Researcher: The target is the respiratory-chain NADH dehydrogenase 24 kDa subunit from Anaerococcus, possibly one domain of it: MKIQVCAGARCTMLGSDIIYNRLSDFVEEFNNRIYKGDLDVQEIELEIEMVTCNDVCKKNKKNSPVVIVDGKIFTNAKTQVIMEYILDKAFEENFK

The starting design is an 83-residue minibinder: NNKEKRNVKQIKKLGAKLKKIIDKRAAAGPMTLSDAFDLIIKAAQELMKLKKKIKASKSERELMKLTRQTLIAIIMGYHAASQ

Folding the sequences together gives this model.
């Protein structure tokens, strides 16, 4: 599962660097718990990166900050919402 | 049907147990990210144990709903402590 945080100037001014840092901590802990075998979910590895600004940010300033998770676009992104989404996806196969 | 009614009762009982565990941890002090994952792991173990007992499709949806609510509650507790 790939997490992409917009590095555009507007997204950074609205806190995408803070979002990136907090999500990086979450990614590290999640991947560590999967590696240890402590977290019994589907085999999933999280990746996070900063990406260059795309048309979503440029089209509407209300969209900032932008986070993309496996192609799903989150506008006005909040770290809490992204963490909840990741966990929901990670557990989805366990209950299907 | 009686089987599904029993399953829903077991799901509600687990929900109350998990809420008590989460509330007790939140009362013990600020949660770190490691603490939140400890709760997630514990909750996942209990939820999967109950999933193995449930065979009706409607009951599985209720269990998935409880799972989502439990994960949200844990992340909310972590987020509140990290602010």
């Amino acid at each position: 599962m790939k997490i992409q945080v917009c590095a555009g100037a507007r997204c950074t001014m609205l806190g995408s660097d803070i979002i990136y840092n907090r999500l990086s901590d979450f990614v590290e802990e999640f991947n560590n718990r999967i590696y240890k075998g402590d977290l019994d979910v589907q085999e999933i590895e999280l990746e996070i990166e900063m990406v260059t600004c795309n048309d979503v940010c440029k089209k509407n300033k209300k969209n900032s900050p932008v986070v993309i998770v496996d192609g799903k676009i989150f506008t006005n992104a909040k770290t809490q919402v992204i963490m909840e989404y990741i966990l929901d996806k990670a557990f989805e196969e366990n209950f299907k | 049907n009686n089987k599904e009614k029993r399953n829903v009762k077991q799901i509600k009982k687990l929900g109350a147990k998990l809420k008590k565990i989460i509330d007790k941890r939140a009362a013990a002090g600020p949660m770190t990210l490691s603490d939140a994952f400890d709760l997630i792991i514990k909750a996942a173990q209990e939820l999967m144990k109950l999933k193995k007992k449930i065979k009706a499709s409607k009951s599985e949806r209720e269990l998935m709903k409880l799972t989502r609510q439990t994960l949200i509650a844990i992340i909310m507790g972590y987020h509140a402590a990290s602010q």

How does it sit?

Modeller: All structures and outcomes here are computed, with nothing measured. The binder's second helix lies against target Phe26, Glu29, Phe30 and Arg33 and reaches Phe91 and Phe95. Its third helix follows the target from Gln80 to Phe95.

Researcher: The first variant edits the binder with Phe37→Tyr and Thr67→Val. Phe37 contacts target Phe26, Glu29, Phe30, Arg33 and Leu39, while Thr67 touches target Phe95.

Modeller: It ranks far lower than the start, our incumbent. Tyr37 hydrogen-bonds to the target's Phe26 backbone, but the binder shifts and Val67 loses Phe95. The hydroxyl may be awkward in this largely nonpolar site.

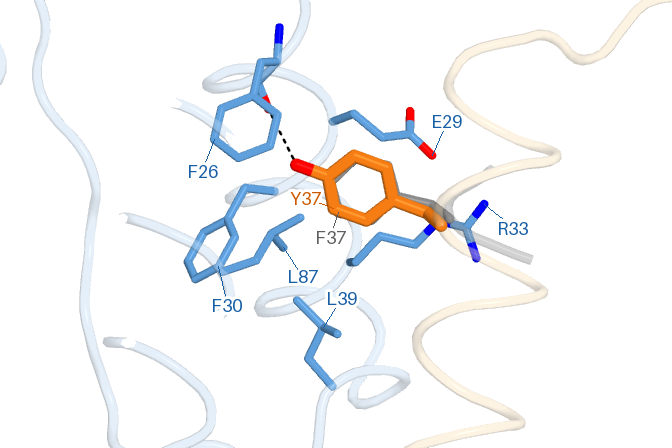
Phe37→Tyr near target Phe26, Phe30 and Arg33, with the old side chain gray, the new orange and target residues blue. In every panel, a dashed line is a polar contact in that particular model; the discussion ignores those that don't recur across predictions.

Researcher: What about Phe37→Tyr with Asp38→Glu and Ile72→Val? Asp38 forms a salt bridge with target Arg33, and Ile72 touches target Glu84.

Modeller: Predicted affinity is lower. Glu38 and Val72 keep those partners, but Ser34 loses its backbone hydrogen bond to target Arg33. Tyrosine is again suspect, though not tested alone.

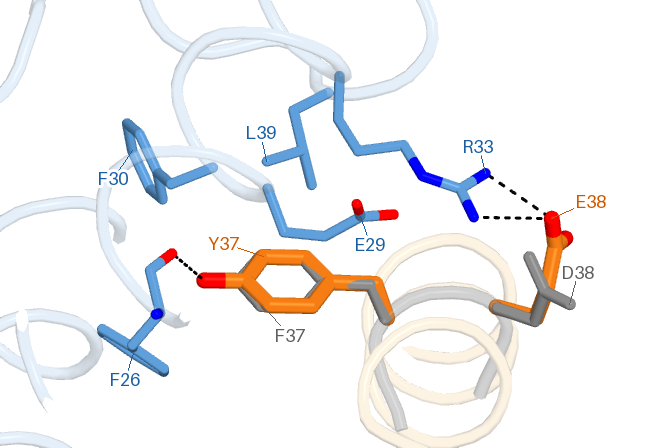
Phe37→Tyr and Asp38→Glu beside target Phe26 and Arg33.

Researcher: Next come Ile40→Lys, Arg68→Ser and Ile75→Arg. Ile40 contacts target Leu87 and Phe91, Arg68 pairs with Asp88, and Ile75 covers Gln80, Met83, Glu84 and Leu87.

Modeller: This ranks far worse, with no reliable placement of the binder. Putting two charges against greasy surface while removing a salt bridge is probably costly.

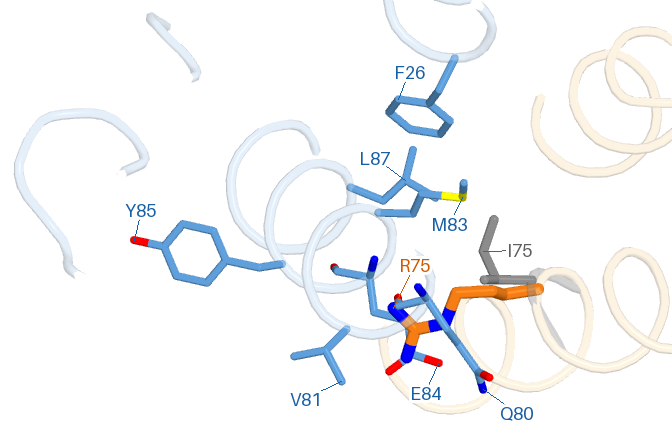
Ile75→Arg laid onto the earlier pose, near target Met83, Glu84 and Leu87.

Researcher: And Leu33→Phe, Phe37→Tyr and Ile75→Val? Leu33 rests on target Asp25, Phe26 and Glu29.

Modeller: It comes out behind in the prediction. The binder moves, Phe33 reaches target Phe30, Tyr37 slides toward Phe91, and Val75 has no lasting contact. The larger side chains may displace the second helix.

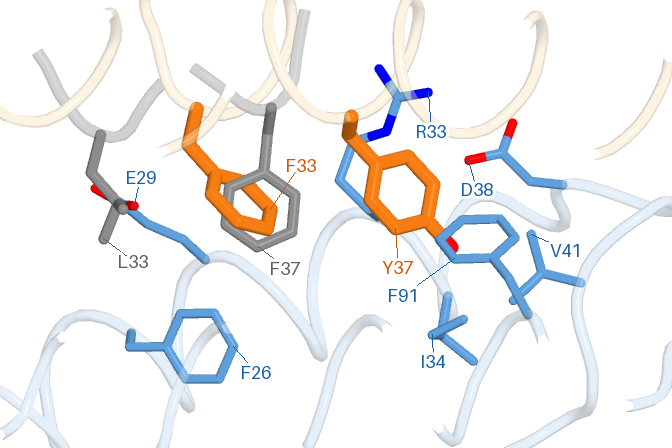
Phe37→Tyr and Leu33→Phe near target Phe26, Arg33 and Phe91.

Researcher: What of Arg61→Lys and Gln69→Lys, where neither original residue steadily touches the target?

Modeller: The ranking is about the same. Both lysines also stay clear, which likely explains it.

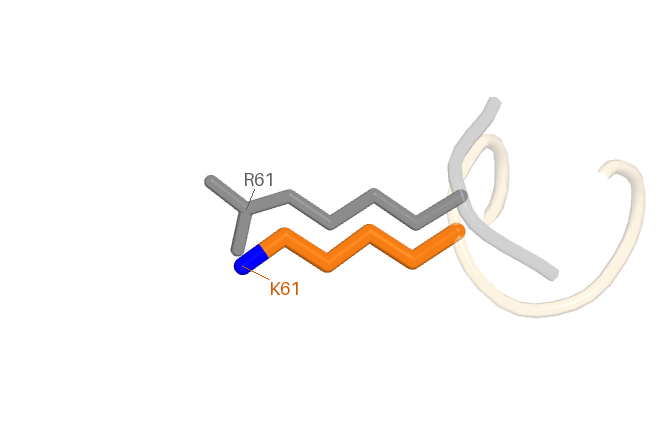
Arg61→Lys, with no target residue close enough to draw.

Researcher: Consider Ser34→Phe, Leu63→Asn and Ile72→Lys. Ser34 hydrogen-bonds to target Arg33, Leu63 touches Phe95, and Ile72 meets Glu84.

Modeller: That is a far poorer predicted binder, with no trustworthy pose. Losing a hydroxyl and two hydrophobic side chains could each contribute.

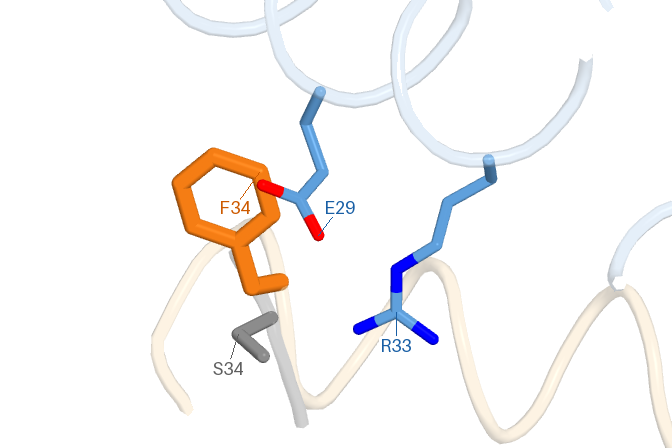
Ser34→Phe laid onto the earlier pose, beside target Glu29 and Arg33.

Researcher: How about Ala44→Leu with Thr67→Val? Ala44 touches target Phe91, and Thr67 touches Phe95.

Modeller: It ranks higher and becomes the incumbent, carrying both edits forward. Leu44 reaches target Leu39, Phe91 and Phe95, while Val67 keeps Phe95. Leucine plausibly fills hydrophobic space that alanine leaves open, though valine's share is unknown.

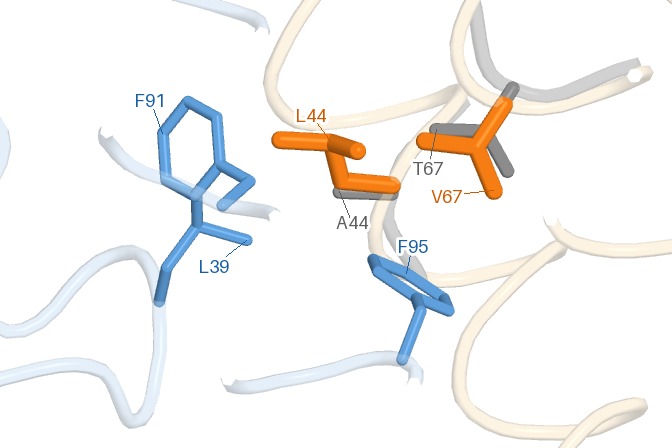
Ala44→Leu and Thr67→Val among target Leu39, Phe91 and Phe95.

Researcher: Now Lys51→Tyr, Leu63→Phe and Ile75→Gln. Lys51 contacts target Phe95 and the Lys96 backbone, Leu63 grazes Phe95, and Ile75 still covers Met83 and Leu87.

Modeller: Predicted affinity is much lower. Yet both new rings meet target Phe95, and Gln75 hydrogen-bonds to the Glu84 backbone. Placing its polar amide against Met83 and Leu87 may cost more than that bond repays.

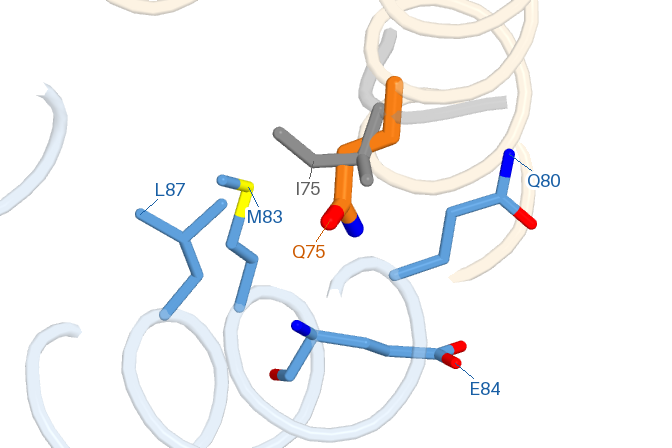
Ile75→Gln beside target Gln80, Met83, Glu84 and Leu87.

Researcher: Suppose Ile75→Gln comes instead with Leu71→Phe, whose leucine touches target Leu87?

Modeller: The variant falls far behind in the prediction, although Phe71 adds target Phe91. Gln75 again lies against Met83 and Leu87. Being shared by both variants, it is the likelier cause.

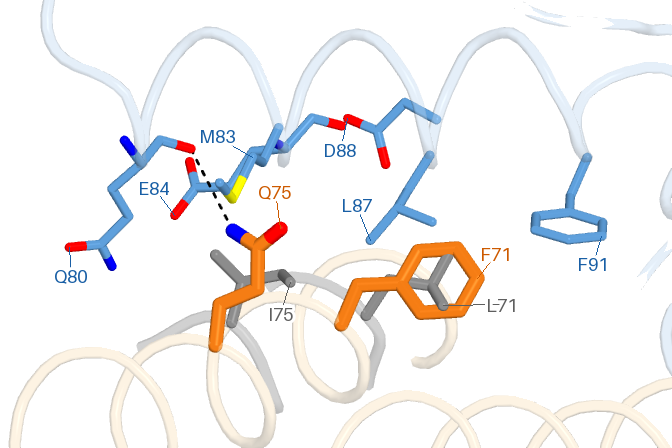
Ile75→Gln and Leu71→Phe near target Met83, Leu87 and Phe91.

Researcher: Then there are Glu62→Arg, Arg68→Met and Ala80→Glu. Only Arg68 has a steady partner, through its salt bridge to target Asp88.

Modeller: This is a better predicted binder, and the incumbent now includes all three edits. Met68 trades that bridge for target Phe91 and Phe95, Glu80 pairs with target Arg22, and Arg62 makes no steady contact. The third helix now meets the target through Ile72 and Met76 in place of Leu71 and Ile75. Aromatic packing and the new charge pair may both help.

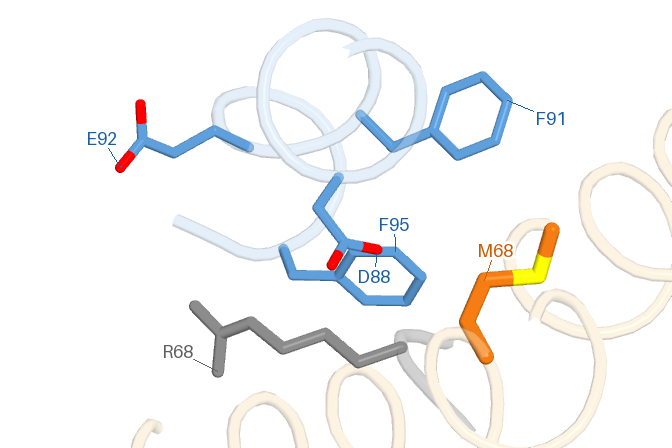
Arg68→Met near target Asp88, Phe91 and Phe95.

Researcher: What happens with Gln45→His and Ile72→Leu? Gln45 brushes target Asp38, and Ile72 contacts Glu84, Leu87 and Phe91.

Modeller: It ranks level with the incumbent. His45 has no steady partner, while Leu72 keeps target Leu87 and Phe91, apparently doing the same hydrophobic job.

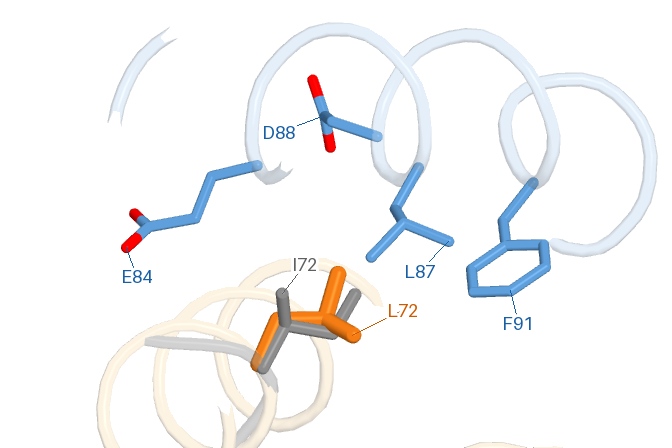
Ile72→Leu beside target Leu87 and Phe91.

Researcher: And Arg61→Lys, Lys65→Arg and Gln69→Lys? Arg61 now touches target Phe95 and Lys96, Lys65 touches Phe95, and Gln69 meets Asp88.

Modeller: Predicted affinity is essentially unchanged. Arg65 forms salt bridges with target Asp88 and Glu92 but also approaches Lys89. That repulsion, or competition from water, may cancel the benefit.

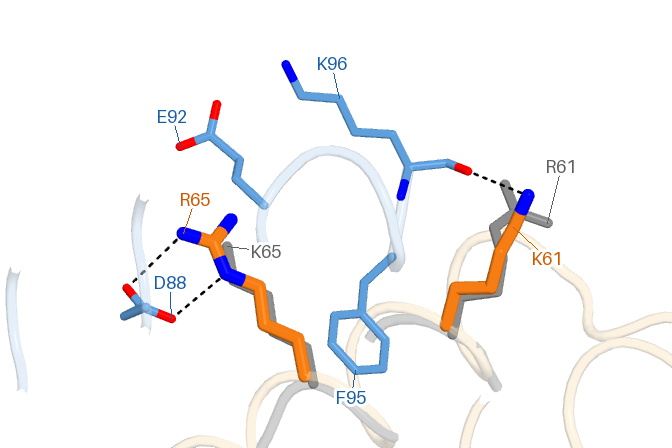
Lys65→Arg and Arg61→Lys near target Asp88, Glu92 and Lys96.

Researcher: Take Phe37→Leu with Ile41→Leu. Phe37 contacts target Phe26, Glu29, Phe30 and Arg33, and Ile41 touches target Arg33 and Asp38.

Modeller: That ranks worse. Leu41 picks up target Leu39 and Phe91, but Leu37 loses Phe26 and Phe30. It seems too small to replace the ring.

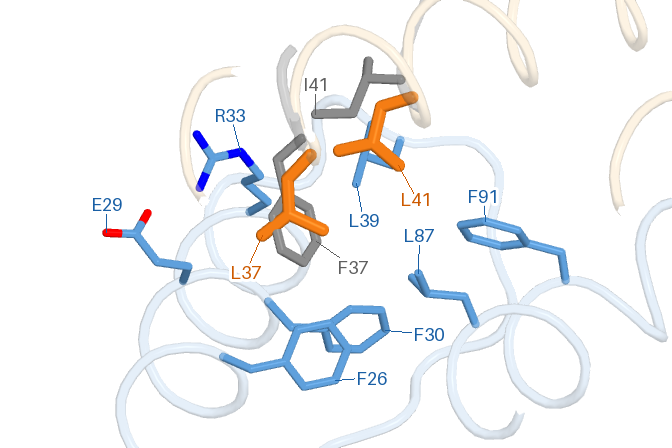
Phe37→Leu and Ile41→Leu near target Phe26, Phe30 and Arg33.

Researcher: What about Ser34→Lys, Leu44→Phe and Glu80→Leu? Ser34 bonds to target Arg33, Leu44 contacts Phe91, Asn94 and Phe95, and Glu80 pairs with Arg22.

Modeller: It comes out about even in the prediction. Lys34 keeps the backbone bond and pairs with target Glu29, Phe44 adds Val41, and Leu80 gives up Arg22 for target Gln80. Gains and losses may balance.

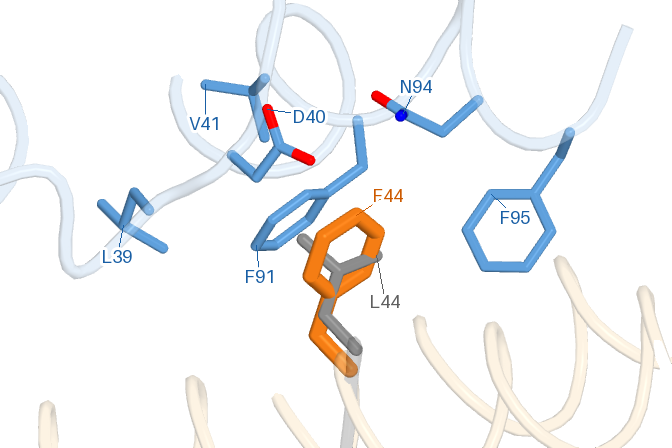
Leu44→Phe among target Val41, Phe91 and Phe95.

Researcher: Next, Phe37→Leu with Met64→Arg and Ala73→Glu. Met64 rests on target Phe95, and Ala73 skims Gln80 and Glu84.

Modeller: This one ranks much lower. The binder shifts, and Leu37 again misses target Phe26 and Phe30. Arg64 bonds to the Phe95 backbone, while Glu73 has no steady contact. Repulsion from target Glu84 might compound the missing ring.

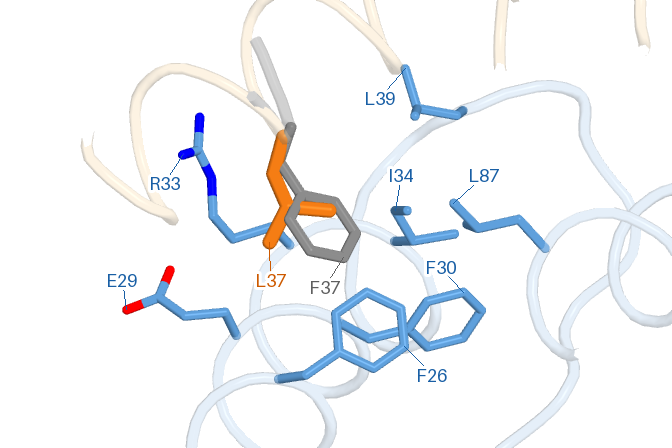
Phe37→Leu near target Phe26, Phe30 and Arg33.

Researcher: How do Leu33→Ile and Met68→Leu fare? Leu33 touches target Asp25, Phe26 and Glu29, and Met68 touches Phe91 and Phe95.

Modeller: The rank hardly moves. Ile33 drops only target Asp25, and Leu68 keeps both rings, suggesting that similar hydrophobic shapes suffice.

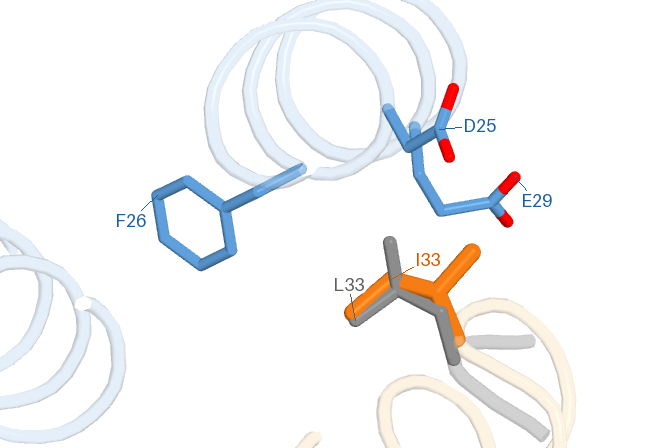
Leu33→Ile beside target Asp25, Phe26 and Glu29.

Researcher: And Met48→Leu, Arg61→Tyr and Ile72→Val? Met48 contacts target Asn94 and Phe95, Arg61 contacts Phe95 and Lys96, and Ile72 spans Glu84, Leu87 and Phe91.

Modeller: Predicted affinity stays about the same. Leu48 keeps both partners, Tyr61 only target Lys96, and Val72 only Leu87. The contacts don't explain why those losses cost so little.

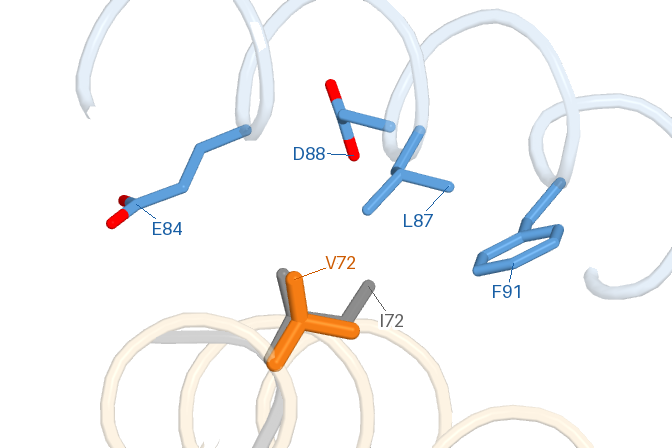
Ile72→Val near target Leu87 and Phe91.

Researcher: Which design is best overall?

Modeller: The incumbent, carrying Ala44→Leu, Glu62→Arg, Thr67→Val, Arg68→Met and Ala80→Glu. It ranks higher than the start, with a confidently predicted interface: NNKEKRNVKQIKKLGAKLKKIIDKRAAAGPMTLSDAFDLIIKALQELMKLKKKIKASKSERRLMKLVMQTLIAIIMGYHEASQ

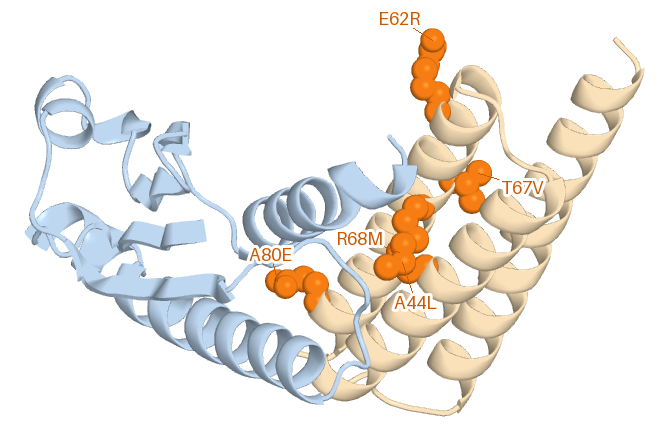
The final complex, with the target pale blue, the binder pale orange and changed side chains as orange spheres.

Researcher: So what does this target want from a binder?

Modeller: The predictions favor hydrophobic cover on two patches. Against target Phe26 and Phe30, they favor phenylalanine at binder position 37, since every variant with tyrosine or leucine there ranks lower. Around target Phe91 and Phe95, they favor sizeable nonpolar side chains, such as leucine or phenylalanine at 44 and methionine or leucine at 48 and 68.

The binder's third helix also covers target Met83 and Leu87 with nonpolar residues, initially Ile75 and later Ile72 and Met76. At the edges, binder Ser34 and Asp38 hold target Arg33, while Glu80 pairs with Arg22, a bridge that appears replaceable.

Because the edits come in groups, these preferences are inferences. The predictions argue against shrinking the ring at 37, placing polar or charged groups on the hydrophobic patches, and assuming that an extra hydrogen bond or salt bridge will raise predicted affinity.